# A minibinder for a Planctomycetota shikimate kinase

The starting design was an 85-residue minibinder that laid its strands and a helix against a largely helical face of a Planctomycetota shikimate kinase.

Target sequence: MAHIALIGLPGSGKSTLGPLLGEALQAPFLDVDKVLEQSSGSTPRQWVEDLDWETFRSAESVVLASLHRNLEMSESLVLGCGGGIVEAAENRLILEKWQCVWLDAADEILVDRTCDSDRPDHPGISPRDVPRVLRAQREKWYRQLGGEAVDTSNLNPEEVLAIIMKRWGI

Starting binder sequence: EKITFKFKNDKFSVSFEYDPNDDIFVLKVIFRKPGSDKEIKLEFKFLAKDFFKDEDEDIEDVFKDFFEFFKDIFGFSEDDVIEIE

The predicted pose of the binder on its target:
């Protein structure tokens, strides 16, 4: 049984690799922020614009905790986690019970991959600087949970999948 | 009988209920920002069989475990609790 959580900055490849990993494990893939959107009718941008970042984090925590509690011990599941999910201590305690895979890429590639996304803005931070700023804030927690990152900068999804499966003995 | 447990503070309204007719738990949360009239609602439904650890666990045990599990997320004090049977 495999309970795998993909973590890492926005644009690191979680939404591409999650479904592929799920297929390889014959397991469902769920994106935590998509579950939140489906359960509330509001996008992450709407959450932050209508309320705030702190409230959005609390909502992510509710979703993660709900998915974790509803987890069948006899079933495999792959989660794609929002990049900021690691900022809440409650979430890190839950994720320690999962097999976390840290996906990463070079800052320029992260910018290119997210430039057309509908992700919430980070006030006071240029879009080009967002990966550098978020990395400085979060890298310690990604490393704590997932160990060494899998760098997706210059690998196709099949190459990344092969690295993941070899490293975690899947 | 339906069993409902509720909490409220200035940021959250939380309702967790058991519906015996469909044998489900329903979690409803309203998120607010103090000083704003905007709110966002979140709802989850769980099959009750996924919450019972064994045949000896009852509904009250599940509500106790749920309360402890979400307490830090919602930031409750005992004064925020609104219980409805």

Binder strand 4 crossed the site, with I40, L42, F44 and F46 reaching from target W47 and L51 to S66 and N70, and E43 forming a backbone hydrogen bond with target S39. Binder F31 lay against target W47, T55, S58 and A59, while the binder helix covered target S61, V62, A65 and I94. Binder K11 and K38 formed salt bridges with target E54 and D50, respectively.

All structures were computed, and each outcome came from comparing predicted interfaces, with nothing measured. Every round made its swaps in the binder that was best so far, the parent sequence.

## Round 1: F44M, D50N, F74L

With F44M, D50N and F74L, the modelled interface improved. Binder D50, in a loop, had sat near the like-charged target E72, whereas neutral N50 hydrogen-bonded to target N70. M44 kept target V63 and S66 but gave up V35 and S39, and L74 covered target V62 as the phenylalanine had. Relief of the repulsion is a plausible cause, although no swap was isolated. All three were carried forward.

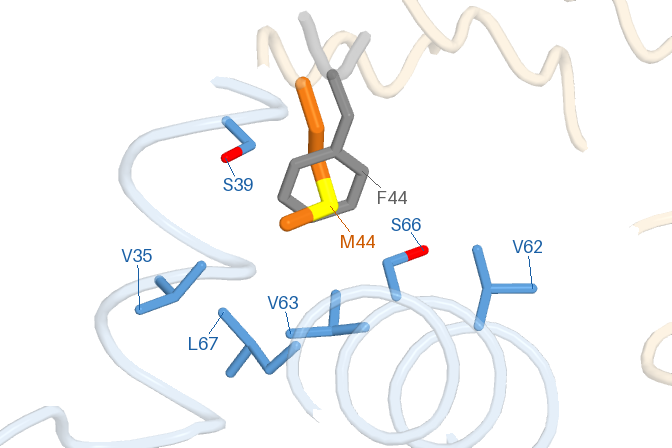
F44M near target V35, S39, V62, V63 and S66, with the old side chain gray, the new one orange and target residues blue. Dashes in these pictures mark polar contacts in a single prediction; some don't hold up in repeat predictions, and the text doesn't count them.

## Round 2: F51W, I59V

The design carrying F51W and I59V was superior by the score. Loop residue W51 retained the phenylalanine's contacts with target R69 and N70 and added a hydrogen bond to N70, as an indole NH can and a phenyl ring cannot. Helix position 59 had no persistent target contact in either form. The new bond may have helped, even as binder L42 lost its contacts with target S39, V62 and V63. Both swaps entered the parent sequence.

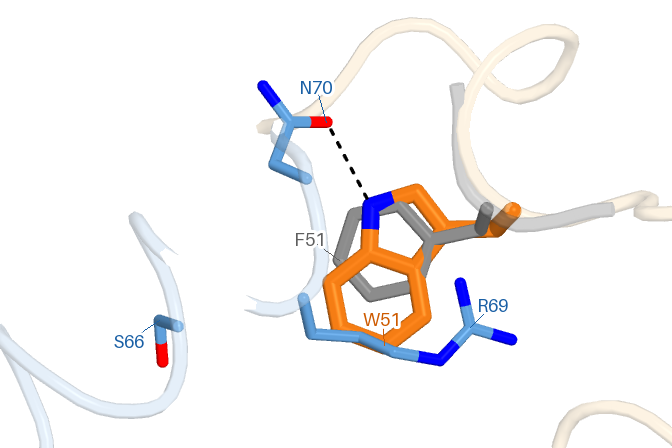
F51W beside target S66, R69 and N70.

## Round 3: F12H, K38W, F46Q

Predicted binding was reduced by F12H, K38W and F46Q. On strand 2, H12 left target S58 and only grazed T55. W38 stayed against target D50 but could not form the lysine's salt bridge. On strand 4, Q46 kept target N70 and lost S66. Giving up aromatic packing and a charge pair could each have contributed, and the parent sequence stood.

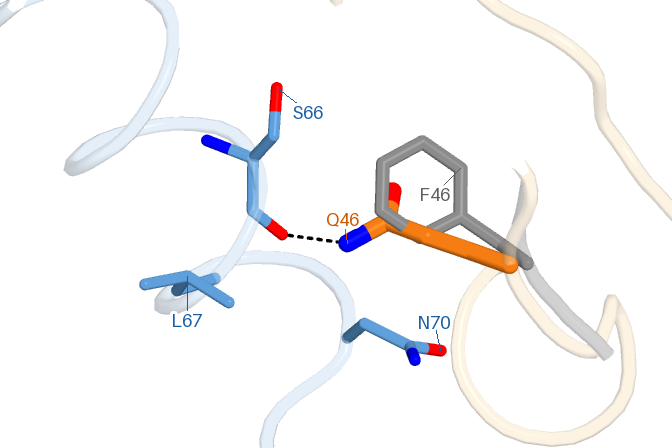
F46Q with target S66, L67 and N70.

## Round 4: L27F, L42F, F70D

L27F, L42F and F70D made the modelled interface deteriorate sharply. Binder F70 had rested against target V62, A65 and S66, and the aspartate held none of them. The new rings made more contact: F27, on strand 3, reached target V62, and F42 extended from target L36 to S39, V62 and V63. A charge beside this largely nonpolar patch is a likely liability, though crowding by the rings is also possible. The swaps were discarded.

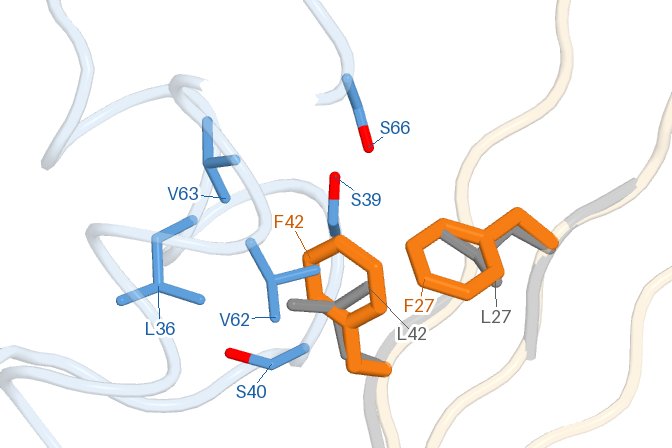
L42F and L27F near target L36, S39, V62, V63 and S66.

## Round 5: K38I, I40M, K49I

K38I, I40M and K49I were predicted to be tolerated, with no clear gain. I38 traded the salt bridge for packing against target D50 and L51. The longer M40 kept target S42, W47 and L51 and added Q46 and D50, while I49 lost a faint contact with target E72. Either the bridge was dispensable or the extra packing offset its loss. The parent sequence was retained.

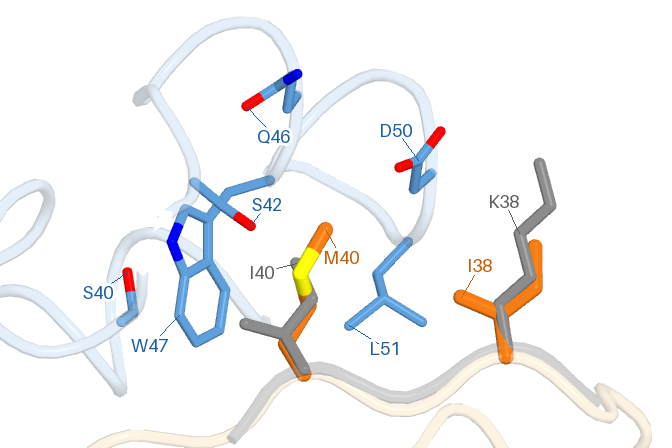
I40M and K38I around target S42, Q46, W47, D50 and L51.

## Round 6: F12H, E39Q, W51F, D72E

After F12H, E39Q, W51F and D72E, predicted binding was essentially unchanged. H12 again left target S58, Q39 remained marginal to target L51, and binder E72 approached the like-charged target E90. F51 lost the hydrogen bond to target N70, while binder L42 regained the contacts it shed in round 2. That recovery may have compensated, but neither F12 nor the indole's bond appeared essential. Nothing was kept.

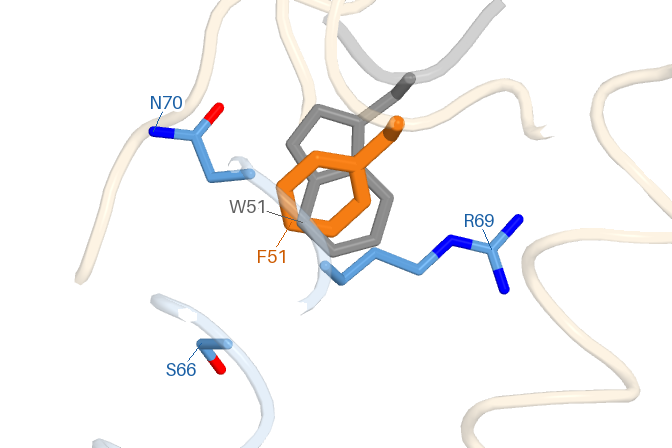
W51F beside target S66, R69 and N70.

## Round 7: L27I, S36D

L27I and S36D left the modelled interface about level. Binder L27 had only brushed target V62 and S66, and I27 brushed S66 alone. Loop residue D36 lost the serine's slight contact with target D50. Both positions seemed too peripheral for these swaps to matter, and neither was adopted.

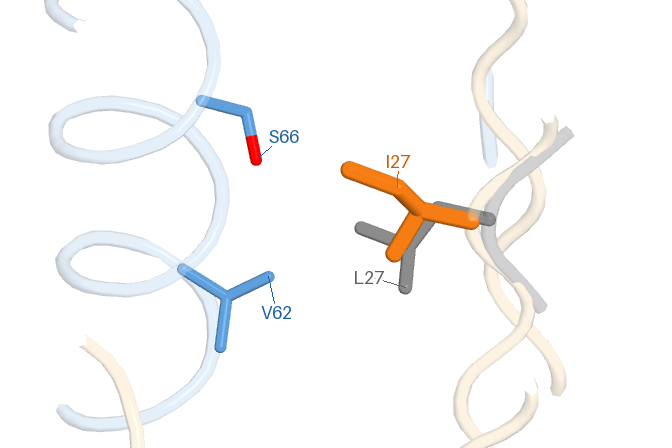
L27I near target V62 and S66.

## Round 8: L27F, N50D

The pair L27F and N50D was inferior by the score. Restoring binder D50 removed hydrogen bonds to target R69 and N70 and put a carboxylate back beside target E72. This mirrored round 1 and supported a neutral amide here. However, F27, again against target V62, had also featured in round 4 and may have shared the blame. Both were dropped.

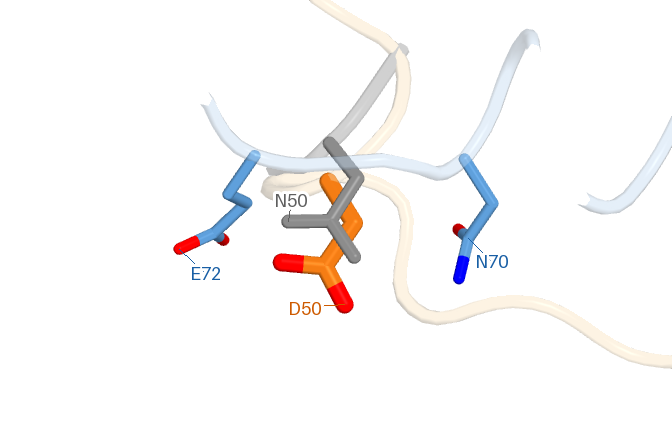
N50D next to target N70 and E72.

## Round 9: I40V, L42A, E43W, F70H

The modelled interface deteriorated with I40V, L42A, E43W and F70H. The shorter V40 lost target S42, A42 exchanged target L36 for S39 and S40, and H70 retained only target V62. W43 preserved the bond to target S39, which ran between backbones. Thinner hydrophobic packing on both strand and helix probably explained the decline, and the parent sequence stayed in place.

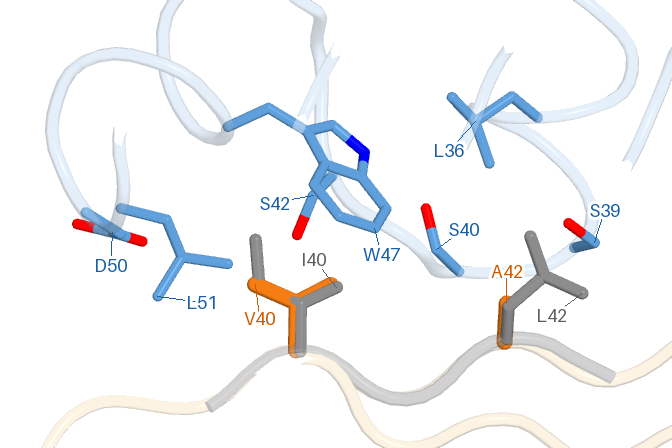
I40V and L42A near target L36, S39, S40, S42, W47 and L51.

## Round 10: K41R, F69K, F70M, D72K

Together, K41R, F69K, F70M and D72K were predicted to be advantageous. In the parent sequence, binder F69 had leaned on target R69. K69 instead lay along target A65 and I94 and formed a salt bridge with E90, a good use of lysine's hydrocarbon stem and charged tip. Binder K72 replaced an acid near target E90 and settled against it, while R41 remained marginal to target S39 and S40.

M70 only grazed target V62, so the ring's contacts could be spared here, and the polarity of aspartate and histidine may have mattered more in rounds 4 and 9. Better charge matching is the likeliest source of the gain, but all four swaps were carried forward without being separated.

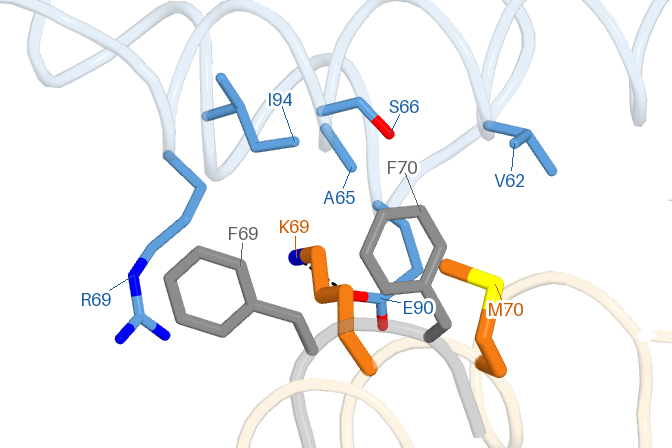
F69K and F70M with target V62, A65, S66, R69, E90 and I94.

## Round 11: D10E, L47P, K69T, K72R

Predicted binding was about the same with D10E, L47P, K69T and K72R. T69 lost target I94 and the salt bridge to E90, but binder R72 formed its own bridge to that glutamate. E10 stayed clear of the target, and P47, like the leucine, skimmed target N70. This suggested that either helix position could supply the positive partner. The parent sequence was unchanged.

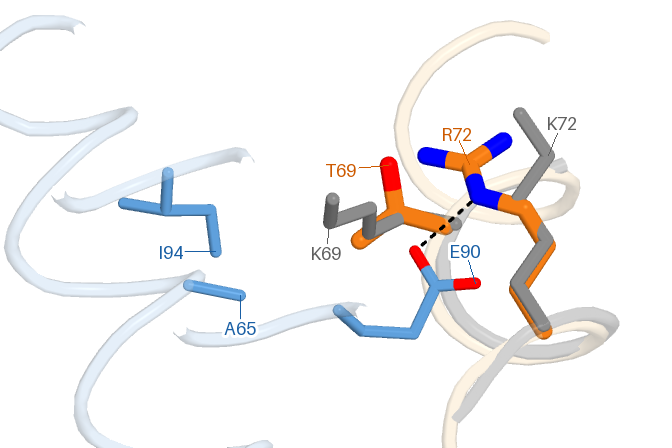
K69T and K72R near target A65, E90 and I94.

## Round 12: T4K, D61E

T4K and D61E were predicted to be damaging. Neither position, on strand 1 and the helix respectively, held a target contact before or after. Elsewhere, binder D65 lost its salt bridge to target R69 and K53 lost its packing there, while binder F66 moved against target A65, S66 and R69. Any effect was presumably indirect, and the contacts did not establish its cause. Both swaps were rejected.

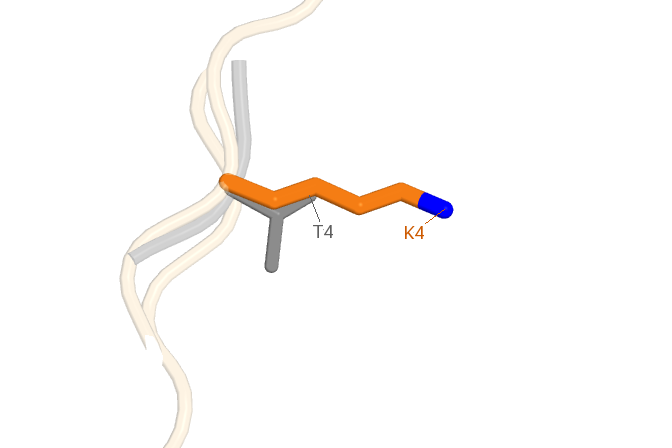
T4K, with no target residue close enough to draw.

## Round 13: V26I, D54N

V26I and D54N made no appreciable difference to the score. These conservative swaps, on strand 3 and in a loop, had no lasting target contact before or after, and were not kept.

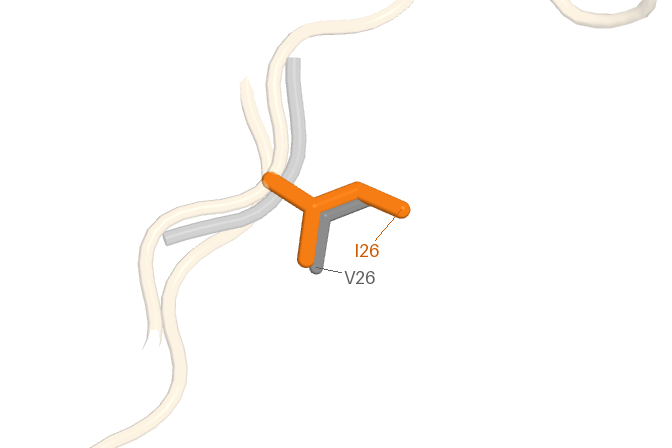
V26I, with no target residue within drawing range.

## Round 14: R32V, I40L, R41Q, L47R

With R32V, I40L, R41Q and L47R, predicted binding was reduced. L40 met the same target residues as the isoleucine: S42, W47 and L51. The others made only glancing contacts, V32 with target L51, Q41 with S39, S40 and W47, and R47 with N70. These small shifts did not explain the decline, and the parent sequence remained.

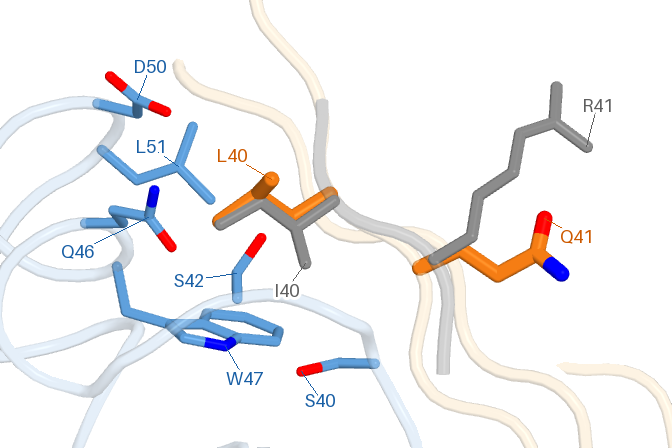
I40L and R41Q around target S40, S42, W47 and L51.

## Round 15: S13D, V26I

S13D and V26I were predicted to be tolerated, without benefit. Both strand positions stayed out of regular contact with the target, and the result for V26I agreed with round 13. Neither was carried forward.

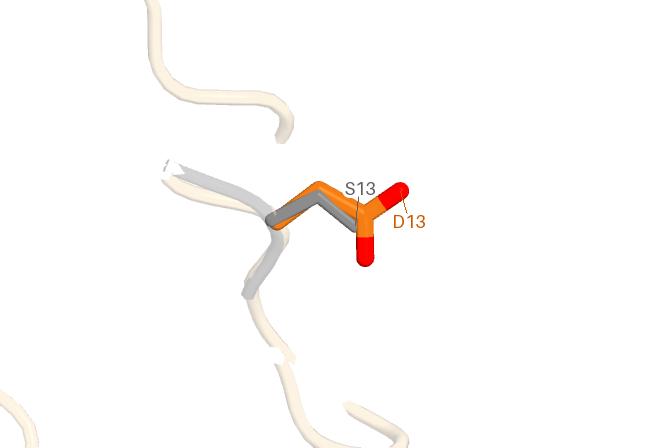
S13D, with no target residue near enough to show.

## Round 16: K28R, F67M

The modelled interface held steady with K28R and F67M. Neither the strand 3 nor the helix position engaged the target. Neighboring binder F66 gained contacts with target A65 and S66 to no evident advantage, and the parent sequence was retained.

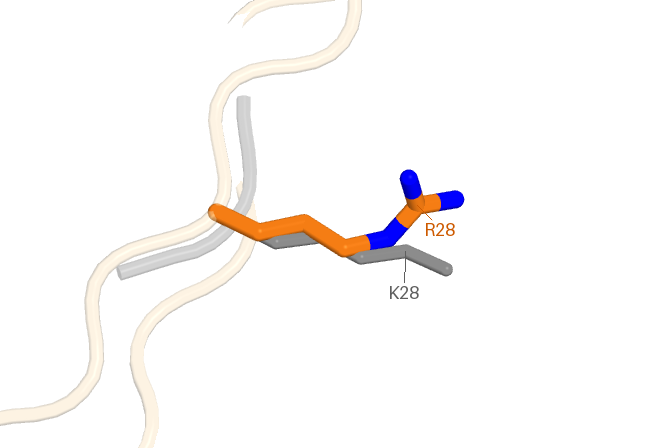
K28R, with no target residue close enough to appear.

## The resulting design

The best design came from round 10 and combined K41R, F44M, D50N, F51W, I59V, F69K, F70M, D72K and F74L. It was far superior to the start by the score, and its interface was predicted with confidence.

Final binder sequence: EKITFKFKNDKFSVSFEYDPNDDIFVLKVIFRKPGSDKEIRLEMKFLAKNWFKDEDEDVEDVFKDFFEKMKKILGFSEDDVIEIE

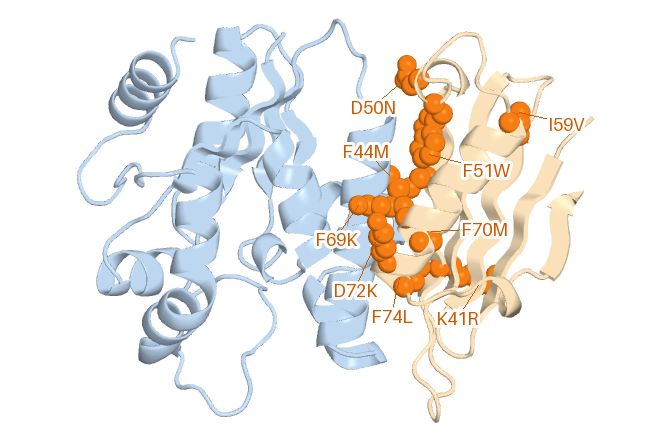
The final complex, with the target pale blue, the binder pale orange and side chains that differ from the start as orange spheres.

## What this target wants

The predictions favored a hydrophobic center: binder F31 and I40 around target W47, L42 by target S39, M44 on V63, F46 on S66 and N70, and L74 on V62. Methionine was also tolerated at binder position 40, and the backbone at 43 paired with target S39.

At the edges, they favored matched polarity. Binder position 50 suited a neutral amide bonding to target N70, with tryptophan or phenylalanine at 51. Target E90 was best met by a positive side chain at binder position 69 or 72. Binder E57 and D65 paired with target R69, and K11 and K38 with target E54 and D50, although K38 appeared replaceable.

The predictions argued against acids facing target E72, polar residues at binder position 70, phenylalanine at 27, glutamine at 46 and smaller side chains at 40 and 42. Because every round combined swaps, these preferences remain inferences.